Nanobody variants against the cobalamin biosynthesis protein CbiX

The target is the bacterial cobalamin biosynthesis protein CbiX.

Target sequence: MAKLLFLGVHGSADPTNAAMPFIMANGAKQAGHEAQIVLANEAVDLLTGPVAENLVPFGWPPFKEILAETLAAKIPIHV

Starting nanobody, numbered sequentially along the chain: QVQLVESGGGLAKPGGSLRLSCVATGTNYFINLMGWYRQAPGKDRELVAEIDYDRTTNYADSVKGRFTISRDDAKNAVYLQMSDLKSEDTAVYYCNIEGINMRGGFAERYDYWGQGTRVTVSS

Structure prediction before any mutation:
């Protein structure tokens, strides 16, 4: 079991990179690791309803689905 | 401060209808689940209906086909349309949302609850 920290610095202007810390944290948790997320810069807005509901990363599920998984897994998010 | 304001409860006759409303104020954060629970005197609180961010719904078996849940994200509101009401639907109905609480720079999943609205179904 590893303890992993994922840094998010991208916002809605770069949807795929914005979603990646959450995608990776979800995957790490599912693999049996401890995961945490730190949001800085434009990434701090990703937790708001309007941003989360409308962000669609290329080649991945809508961000609202990814975020809902992160919250359900109780992955800590530092802002 | 997050507050849930419920309305629409009251007295109905069997076979009647009521529409419950709940509006969440004091948050701009993503809301995953919104729902309604109920508690009759002497019984445990039970789920009535819930609806997630993607509009997937889940209903208690006792209300399927009679109650409809919906949400309006622009208003942070959840609604319960109750039809074909029965005496066993008599209870205090509580609004619940599963959202985000920000504390000390830390965001976490949090359940917010309303104060309850009473529904009475009697002849």
């Amino acid at each position: 079991m590893a303890k992993l920290l994922f840094l998010g610095v991208h916002g809605s202007a770069d949807p795929t990179n914005a979603a990646m810390p959450f995608i990776m944290a979800n995957g790490a948790k599912q693999a049996g690791h401890e995961a945490q997320i730190v949001l800085a810069n434009e990434a701090v807005d990703l937790l708001t309803g309007p941003v989360a509901e409308n962000l669609v990363p290329f080649g991945w599920p809508p961000f609202k689905e990814i975020l809902a998984e992160t919250l359900a897994a109780k992955i800590p998010i530092h802002v | 401060q997050v507050q849930l304001v419920e309305s629409g409860g009251g007295l109905a006759k069997p076979g009647g209808s009521l529409r419950l409303s709940c509006v969440a104020t004091g948050t701009n954060y993503f809301i995953n689940l919104m729902g309604w629970y109920r508690q009759a005197p002497g019984k445990d609180r039970e789920l009535v209906a819930e609806i997630d961010y993607d509009r997937t719904t889940n209903y208690a078996d006792s209300v399927k086909g009679r109650f409809t849940i919906s949400r309006d994200d622009a208003k942070n509101a959840v609604y319960l349309q109750m039809s074909d009401l029965k005496s066993e639907d008599t209870a205090v109905y509580y609004c619940n949302i599963e959202g985000i609480n920000m504390r000390g720079g830390f965001a976490e999943r949090y359940d917010y609850w309303g104060q309850g609205t009473r529904v009475t179904v009697s002849s």

All structures and binding effects described here are computed predictions, and none has been measured.

1. Q: The binder's Tyr53, in CDR2, rests against target Lys64, Glu65 and Ala68. What does Y53Q do? A: The modelled interface deteriorates sharply, and the starting design remains the incumbent, the best so far. The variant has no reliable placement, perhaps because flexible, polar glutamine cannot replace the ring's nonpolar contact with this helix.

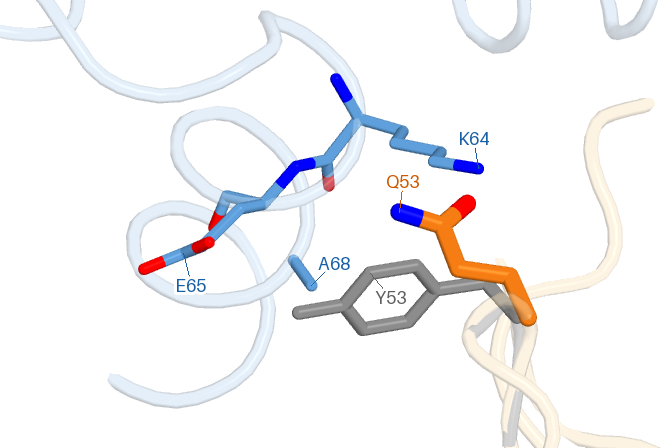
Y53Q is overlaid on the incumbent's pose near Lys64, Glu65 and Ala68, with the old side chain gray, the new one orange and the target's residues blue. Only one of the repeated predictions is pictured each time, with dashes for its possible hydrogen bonds; the discussion ignores those that don't recur across predictions.

2. Q: Besides Tyr53 on that helix, the binder has CDR3 Arg109 touching target Leu71, near the similarly charged Lys74. How does Y53V/R109L fare? A: The modelled interface improves, and both substitutions are carried forward. Val53 touches target Lys64 and makes a backbone hydrogen bond to it, while Leu109 keeps the Leu71 contact without the charge. These changes may together outweigh the costs: binder Phe30 loses target Glu53, and binder Asp54 loses its salt bridge to Lys64 and now lies near negative Glu65.

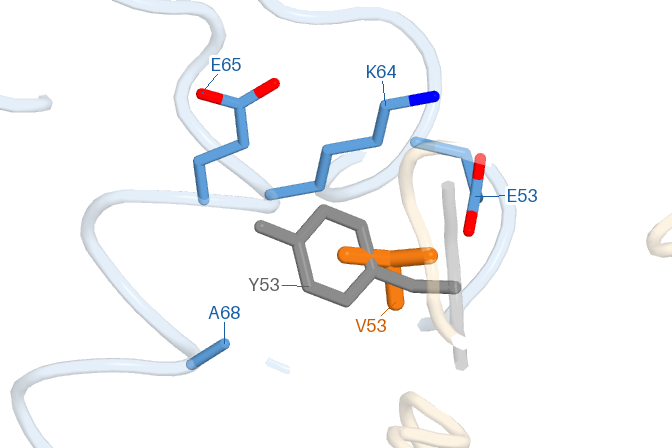
Y53V is shown with target Glu53, Lys64, Glu65 and Ala68.

3. Q: In CDR1, Phe30 shares a backbone hydrogen bond with target Leu47 and nestles among Ala52, Lys64, Leu67, Ala68 and Leu71, while binder Asn32 grazes Ala68. What follows from F30V/N32L? A: The modelled interface deteriorates greatly, with no dependable binding arrangement. Valine is probably too small for the ring's pocket, though Leu32 may also contribute.

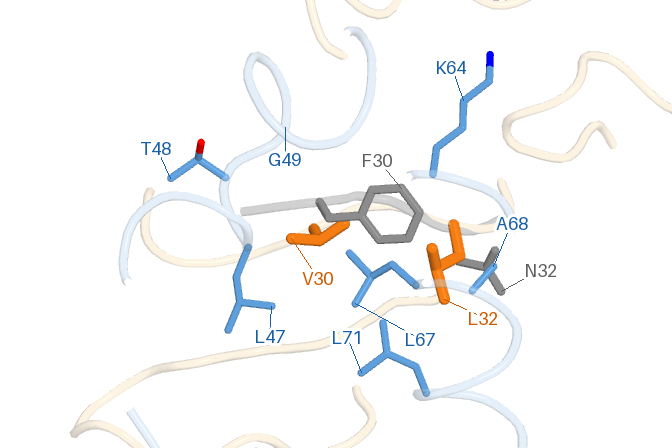
F30V/N32L is overlaid on the incumbent's pose near target Leu47, Lys64, Leu67, Ala68 and Leu71.

4. Q: In CDR3, Ile100 contacts target Leu47 and Leu71, and binder Leu109 also meets Leu71. What is the effect of I100V/L109F? A: The modelled interface deteriorates markedly. Phe109 keeps Leu71 and binder Phe30 regains target Glu53, but Val100 loses Leu47 and hardly reaches Leu71. Shortening residue 100 may leave a hydrophobic gap, although the larger residue 109 could also be costly.

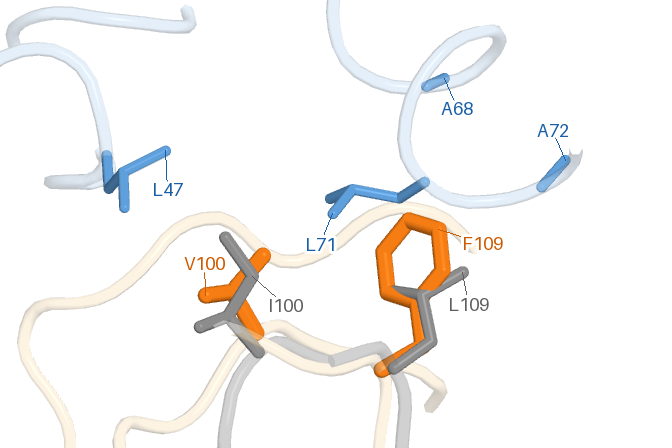
I100V/L109F is shown with target Leu47, Ala68, Leu71 and Ala72.

5. Q: CDR3 Gly105 pairs its backbone with target Val79, and binder Phe106 lies against target Pro76 and His78. What happens with G105I/F106H? A: A large deterioration of the modelled interface follows. Ile105 keeps the backbone bond, while His106 trades the packing for a hydrogen bond to His78. Binder Phe30 exchanges target Ala68 for Glu53, and binder Val53 loses its hydrogen bond, suggesting an unfavorable shift of the whole nanobody.

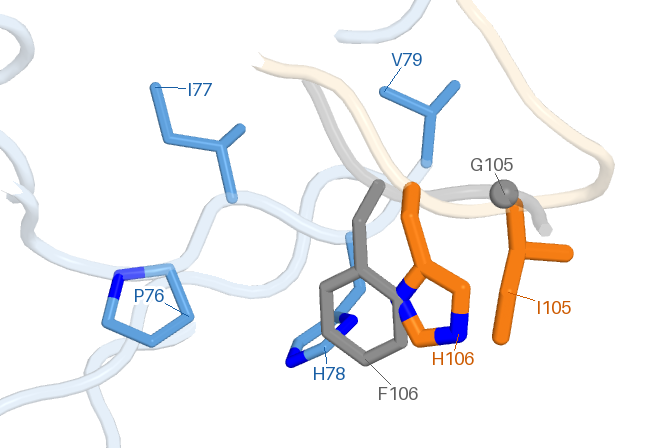
G105I/F106H is shown with target Pro76, Ile77, His78 and Val79.

6. Q: CDR1 Asn28 forms a backbone hydrogen bond with target Gly49, and its neighbor Tyr29 leans on target Leu47. How does N28Q/Y29I compare? A: The modelled interface deteriorates severely, and the nanobody cannot be placed with confidence. Either substitution could disturb the loop's fit, and this trial cannot separate them.

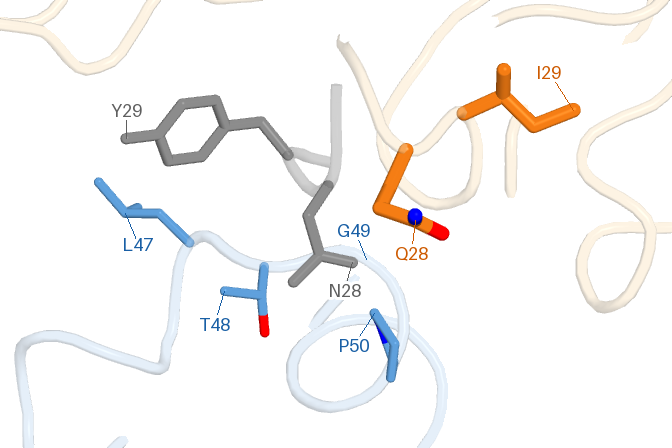
N28Q/Y29I is overlaid on the incumbent's pose near target Leu47, Thr48, Gly49 and Pro50.

7. Q: Binder Asn28 bonds to target Gly49, and binder Phe106 covers target Pro76 and His78. What does N28I/F106L bring? A: The modelled interface deteriorates steeply. Leu106 still touches both partners, whereas Ile28 makes no lasting contact, so position 28 is the likelier cause.

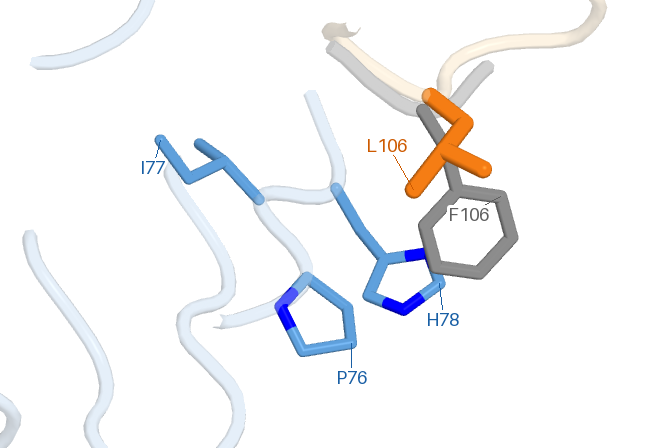
F106L is shown with target Pro76, Ile77 and His78.

8. Q: CDR3 Leu109 sits against target Leu71. What comes of L109Y alone? A: The modelled interface deteriorates greatly, leaving no trustworthy placement. A rigid aromatic ring may fit poorly where leucine and flexible arginine are accommodated, which would agree with trial 4.

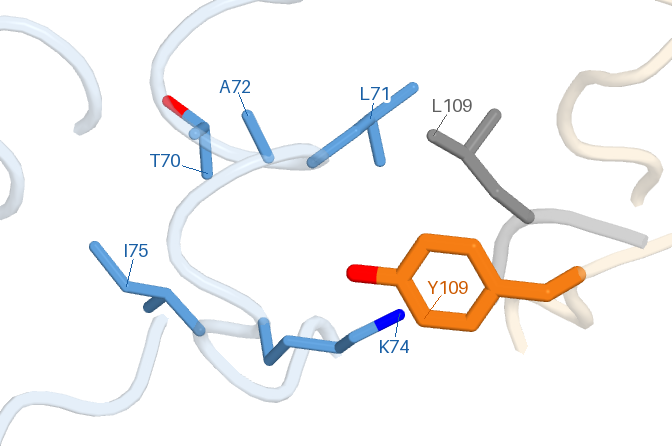
L109Y is shown with target Thr70, Leu71, Ala72, Lys74 and Ile75.

9. Q: CDR3 Met102 touches target Val79. How does M102I fare? A: The modelled interface improves, and Ile102 joins the incumbent. It touches the same Val79, so the contacts alone do not explain the gain. A compact, less flexible side chain may settle more easily there.

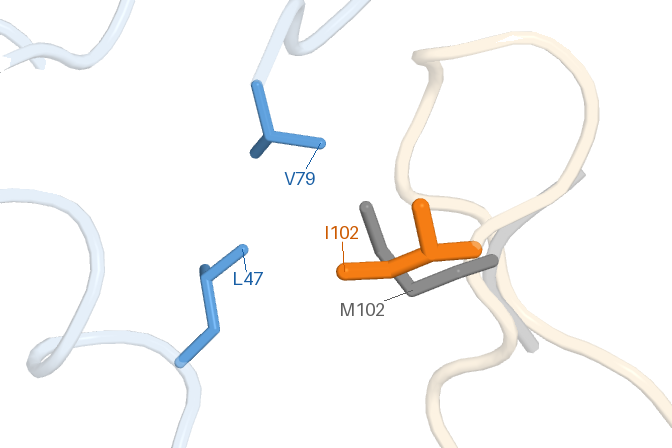
M102I is shown with target Leu47 and Val79.

10. Q: Binder Asn28 holds target Gly49 through the backbone. What does N28I do by itself? A: The modelled interface deteriorates sharply. Ile28 only brushes Gly49, without the hydrogen bond, and binder Tyr29 loses target Leu47. Asparagine may allow a local backbone shape that positions both residues.

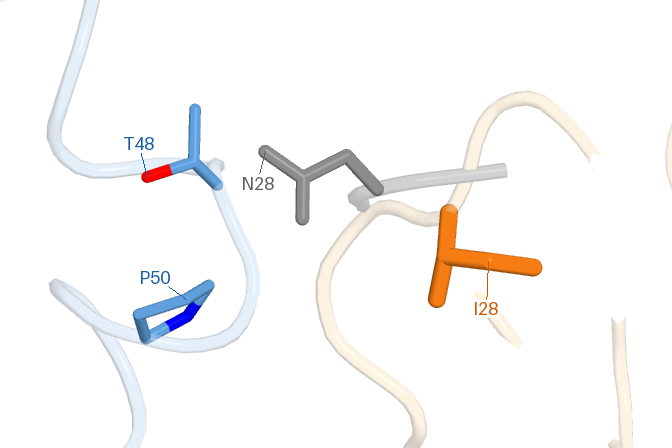
N28I is shown with target Thr48 and Pro50.

11. Q: Binder Tyr29 rests on target Leu47. What is the effect of Y29I alone? A: The modelled interface deteriorates heavily, and no credible binding position emerges. Branched isoleucine may be unable to cover Leu47 as the broad ring does. This substitution could suffice to explain trial 6.

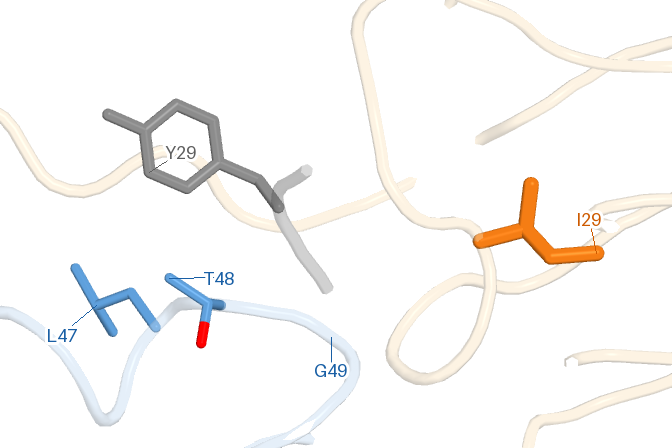
Y29I is overlaid on the incumbent's pose near target Leu47, Thr48 and Gly49.

12. Q: Binder Asn28 pairs with target Gly49, while binder Ile100 spans target Leu47 and Leu71. What happens with N28T/I100W? A: The modelled interface deteriorates severely, and the placement becomes uncertain. Threonine may alter CDR1 as isoleucine seems to, and tryptophan may crowd the leucines, but neither effect is isolated.

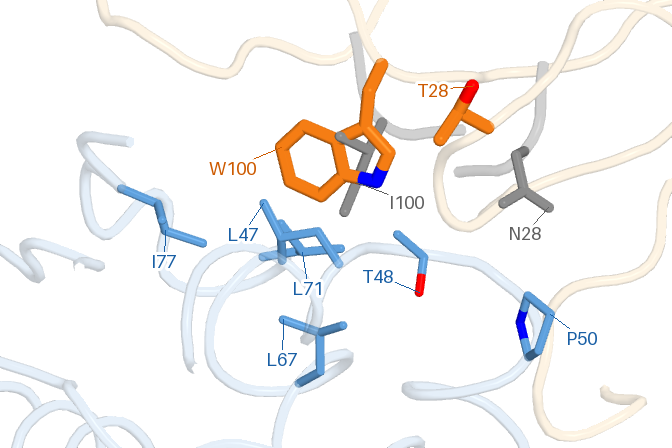
N28T/I100W is shown with target Leu47, Thr48, Pro50, Leu67, Leu71 and Ile77.

13. Q: CDR1 Asn32 just reaches target Ala68, and CDR3 Phe106 contacts target Pro76 and His78. How does N32V/F106L compare? A: The modelled interface improves, and both substitutions are kept. Val32 lightly touches target Ala68 and Leu71, Leu106 retains only Pro76, and binder Phe30 regains target Glu53. Valine plausibly suits that nonpolar helix face better than asparagine, though the gain belongs to the pair.

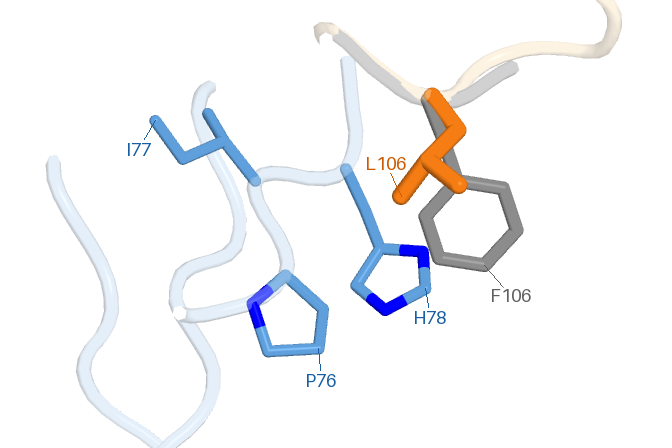
F106L is shown beside target Pro76, Ile77 and His78.

14. Q: CDR2 Asp54 lies near target Glu65, which is also negative. What follows from D54K? A: The modelled interface improves, so Lys54 enters the incumbent. It lies against Glu65, although no salt bridge is seen. Replacing a repelling charge with a complementary one is the likely benefit.

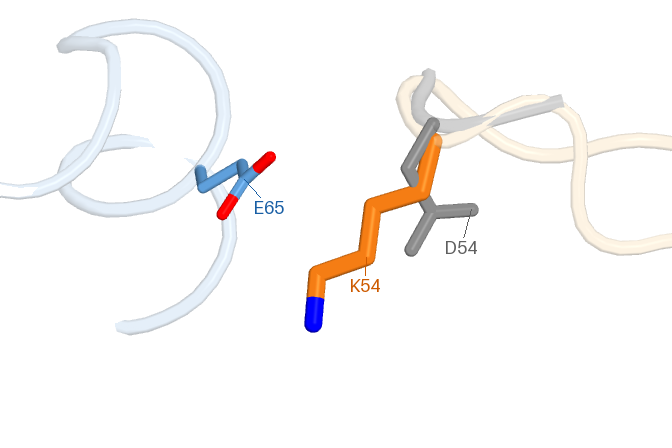
D54K is shown with target Glu65.

15. Q: CDR3 Ile102 contacts target Val79. What does I102W bring? A: The modelled interface deteriorates markedly, with no convincing bound arrangement. Since methionine and isoleucine both fit, tryptophan is probably too bulky for this spot.

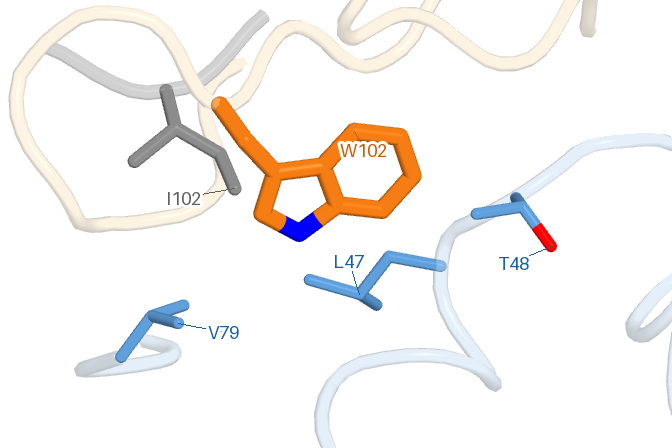
I102W is overlaid on the incumbent's pose near target Leu47, Thr48 and Val79.

16. Q: CDR2 Arg55 lies near target Lys64, which is also positive. What comes of R55G? A: The modelled interface is essentially unchanged, and the incumbent keeps Arg55. Gly55 has no persistent contact with the target. The repulsion may be weak, or its removal may be offset by a looser loop.

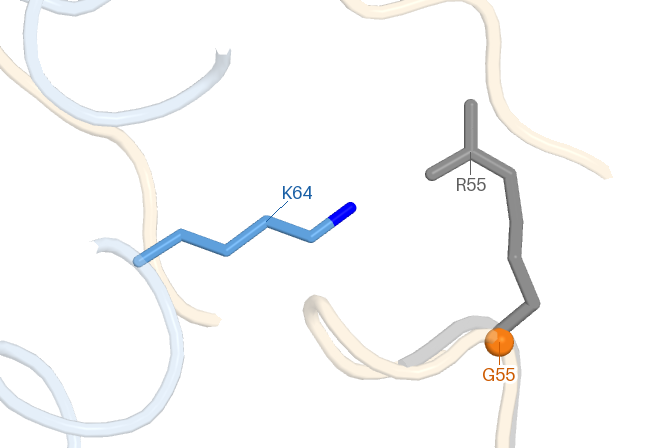
R55G is shown with target Lys64.

17. Q: Binder Asn28 and Gly105 form backbone hydrogen bonds with target Gly49 and Val79, respectively. How does N28F/G105Y fare? A: The modelled interface deteriorates greatly. Both bonds survive and Tyr105 adds contact with Val79, but binder Val53 loses its bond to target Lys64. These contacts hardly explain so large a drop; strain in either loop is possible.

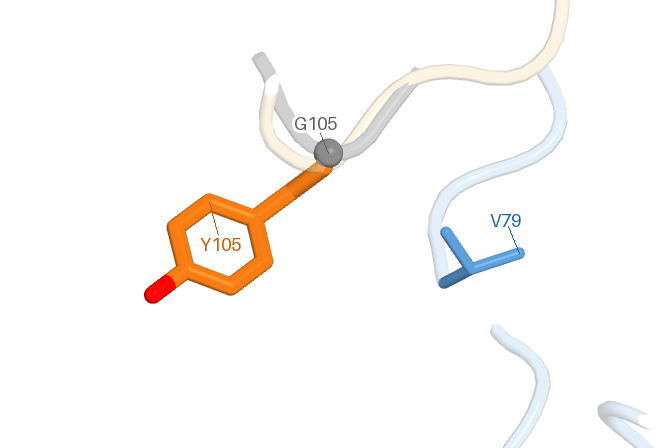
G105Y is shown with target Val79.

18. Q: CDR3 Ala107 touches target Ile77 and pairs with its backbone. What does A107F do? A: The modelled interface deteriorates steeply, and the nanobody finds no reliable position. Closely paired backbones probably leave room for a methyl group here but not for a ring.

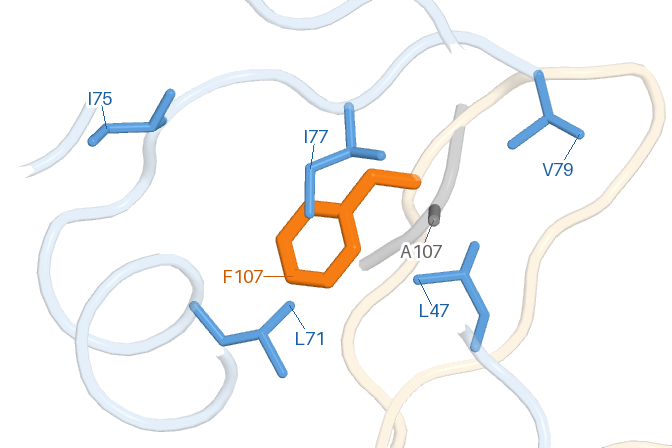
A107F is overlaid on the incumbent's pose near target Leu47, Leu71, Ile75, Ile77 and Val79.

19. Q: Binder Tyr29 leans on target Leu47, and binder Val53 both touches and hydrogen-bonds to target Lys64. What happens with Y29S/V53I? A: The modelled interface deteriorates, though less than in the earlier setbacks. Ser29 only skims target Leu47, Thr48 and Gly49, while Ile53 touches Lys64 without the hydrogen bond. Either loss could be responsible.

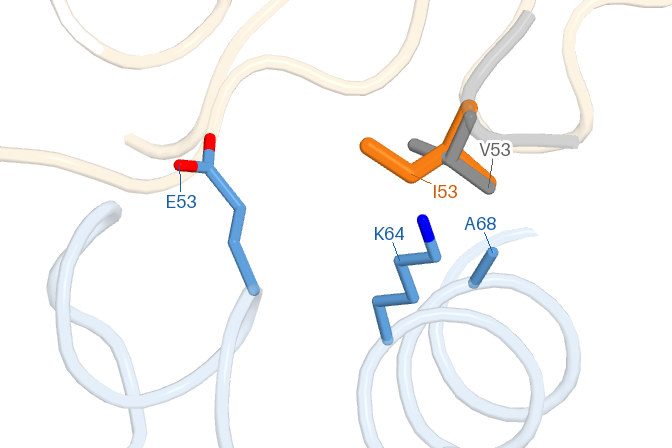
V53I is shown with target Glu53, Lys64 and Ala68.

The best design overall is the incumbent from trial 14, which carries N32V/Y53V/D54K/M102I/F106L/R109L. Its modelled interface is greatly improved over the start and is predicted with confidence.

Final sequence: QVQLVESGGGLAKPGGSLRLSCVATGTNYFIVLMGWYRQAPGKDRELVAEIDVKRTTNYADSVKGRFTISRDDAKNAVYLQMSDLKSEDTAVYYCNIEGINIRGGLAELYDYWGQGTRVTVSS

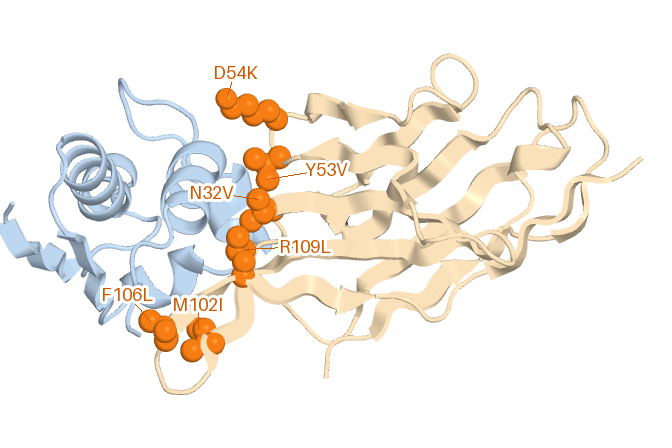
The whole final complex is shown with the target pale blue, the binder pale orange and the side chains that differ from the start as orange spheres.

Against CbiX, the predictions favor a binder that covers the nonpolar surface around target Leu47, Leu67 and Leu71 and is anchored by backbone hydrogen bonds. In CDR1, that means Asn28 paired with target Gly49 and aromatic rings at 29 and 30, although Phe30 is tested only in a double substitution. In CDR3, it means medium aliphatic side chains at 100, 102, 106 and 109, with small Gly105 and Ala107 pairing with the backbone of target Val79 and Ile77.

Along the helix bearing target Lys64, Glu65 and Ala68, the predictions favor lysine at binder position 54. They also accommodate valine at 32 and 53, each introduced alongside another substitution, while Arg55 appears dispensable. They disfavor large rings at binder positions 102, 107 and 109, isoleucine at 28 or 29, glutamine at 53, and a negative charge facing target Glu65. Less certainly, the paired trials also argue against shrinking residue 30 or 100 and against enlarging residue 105.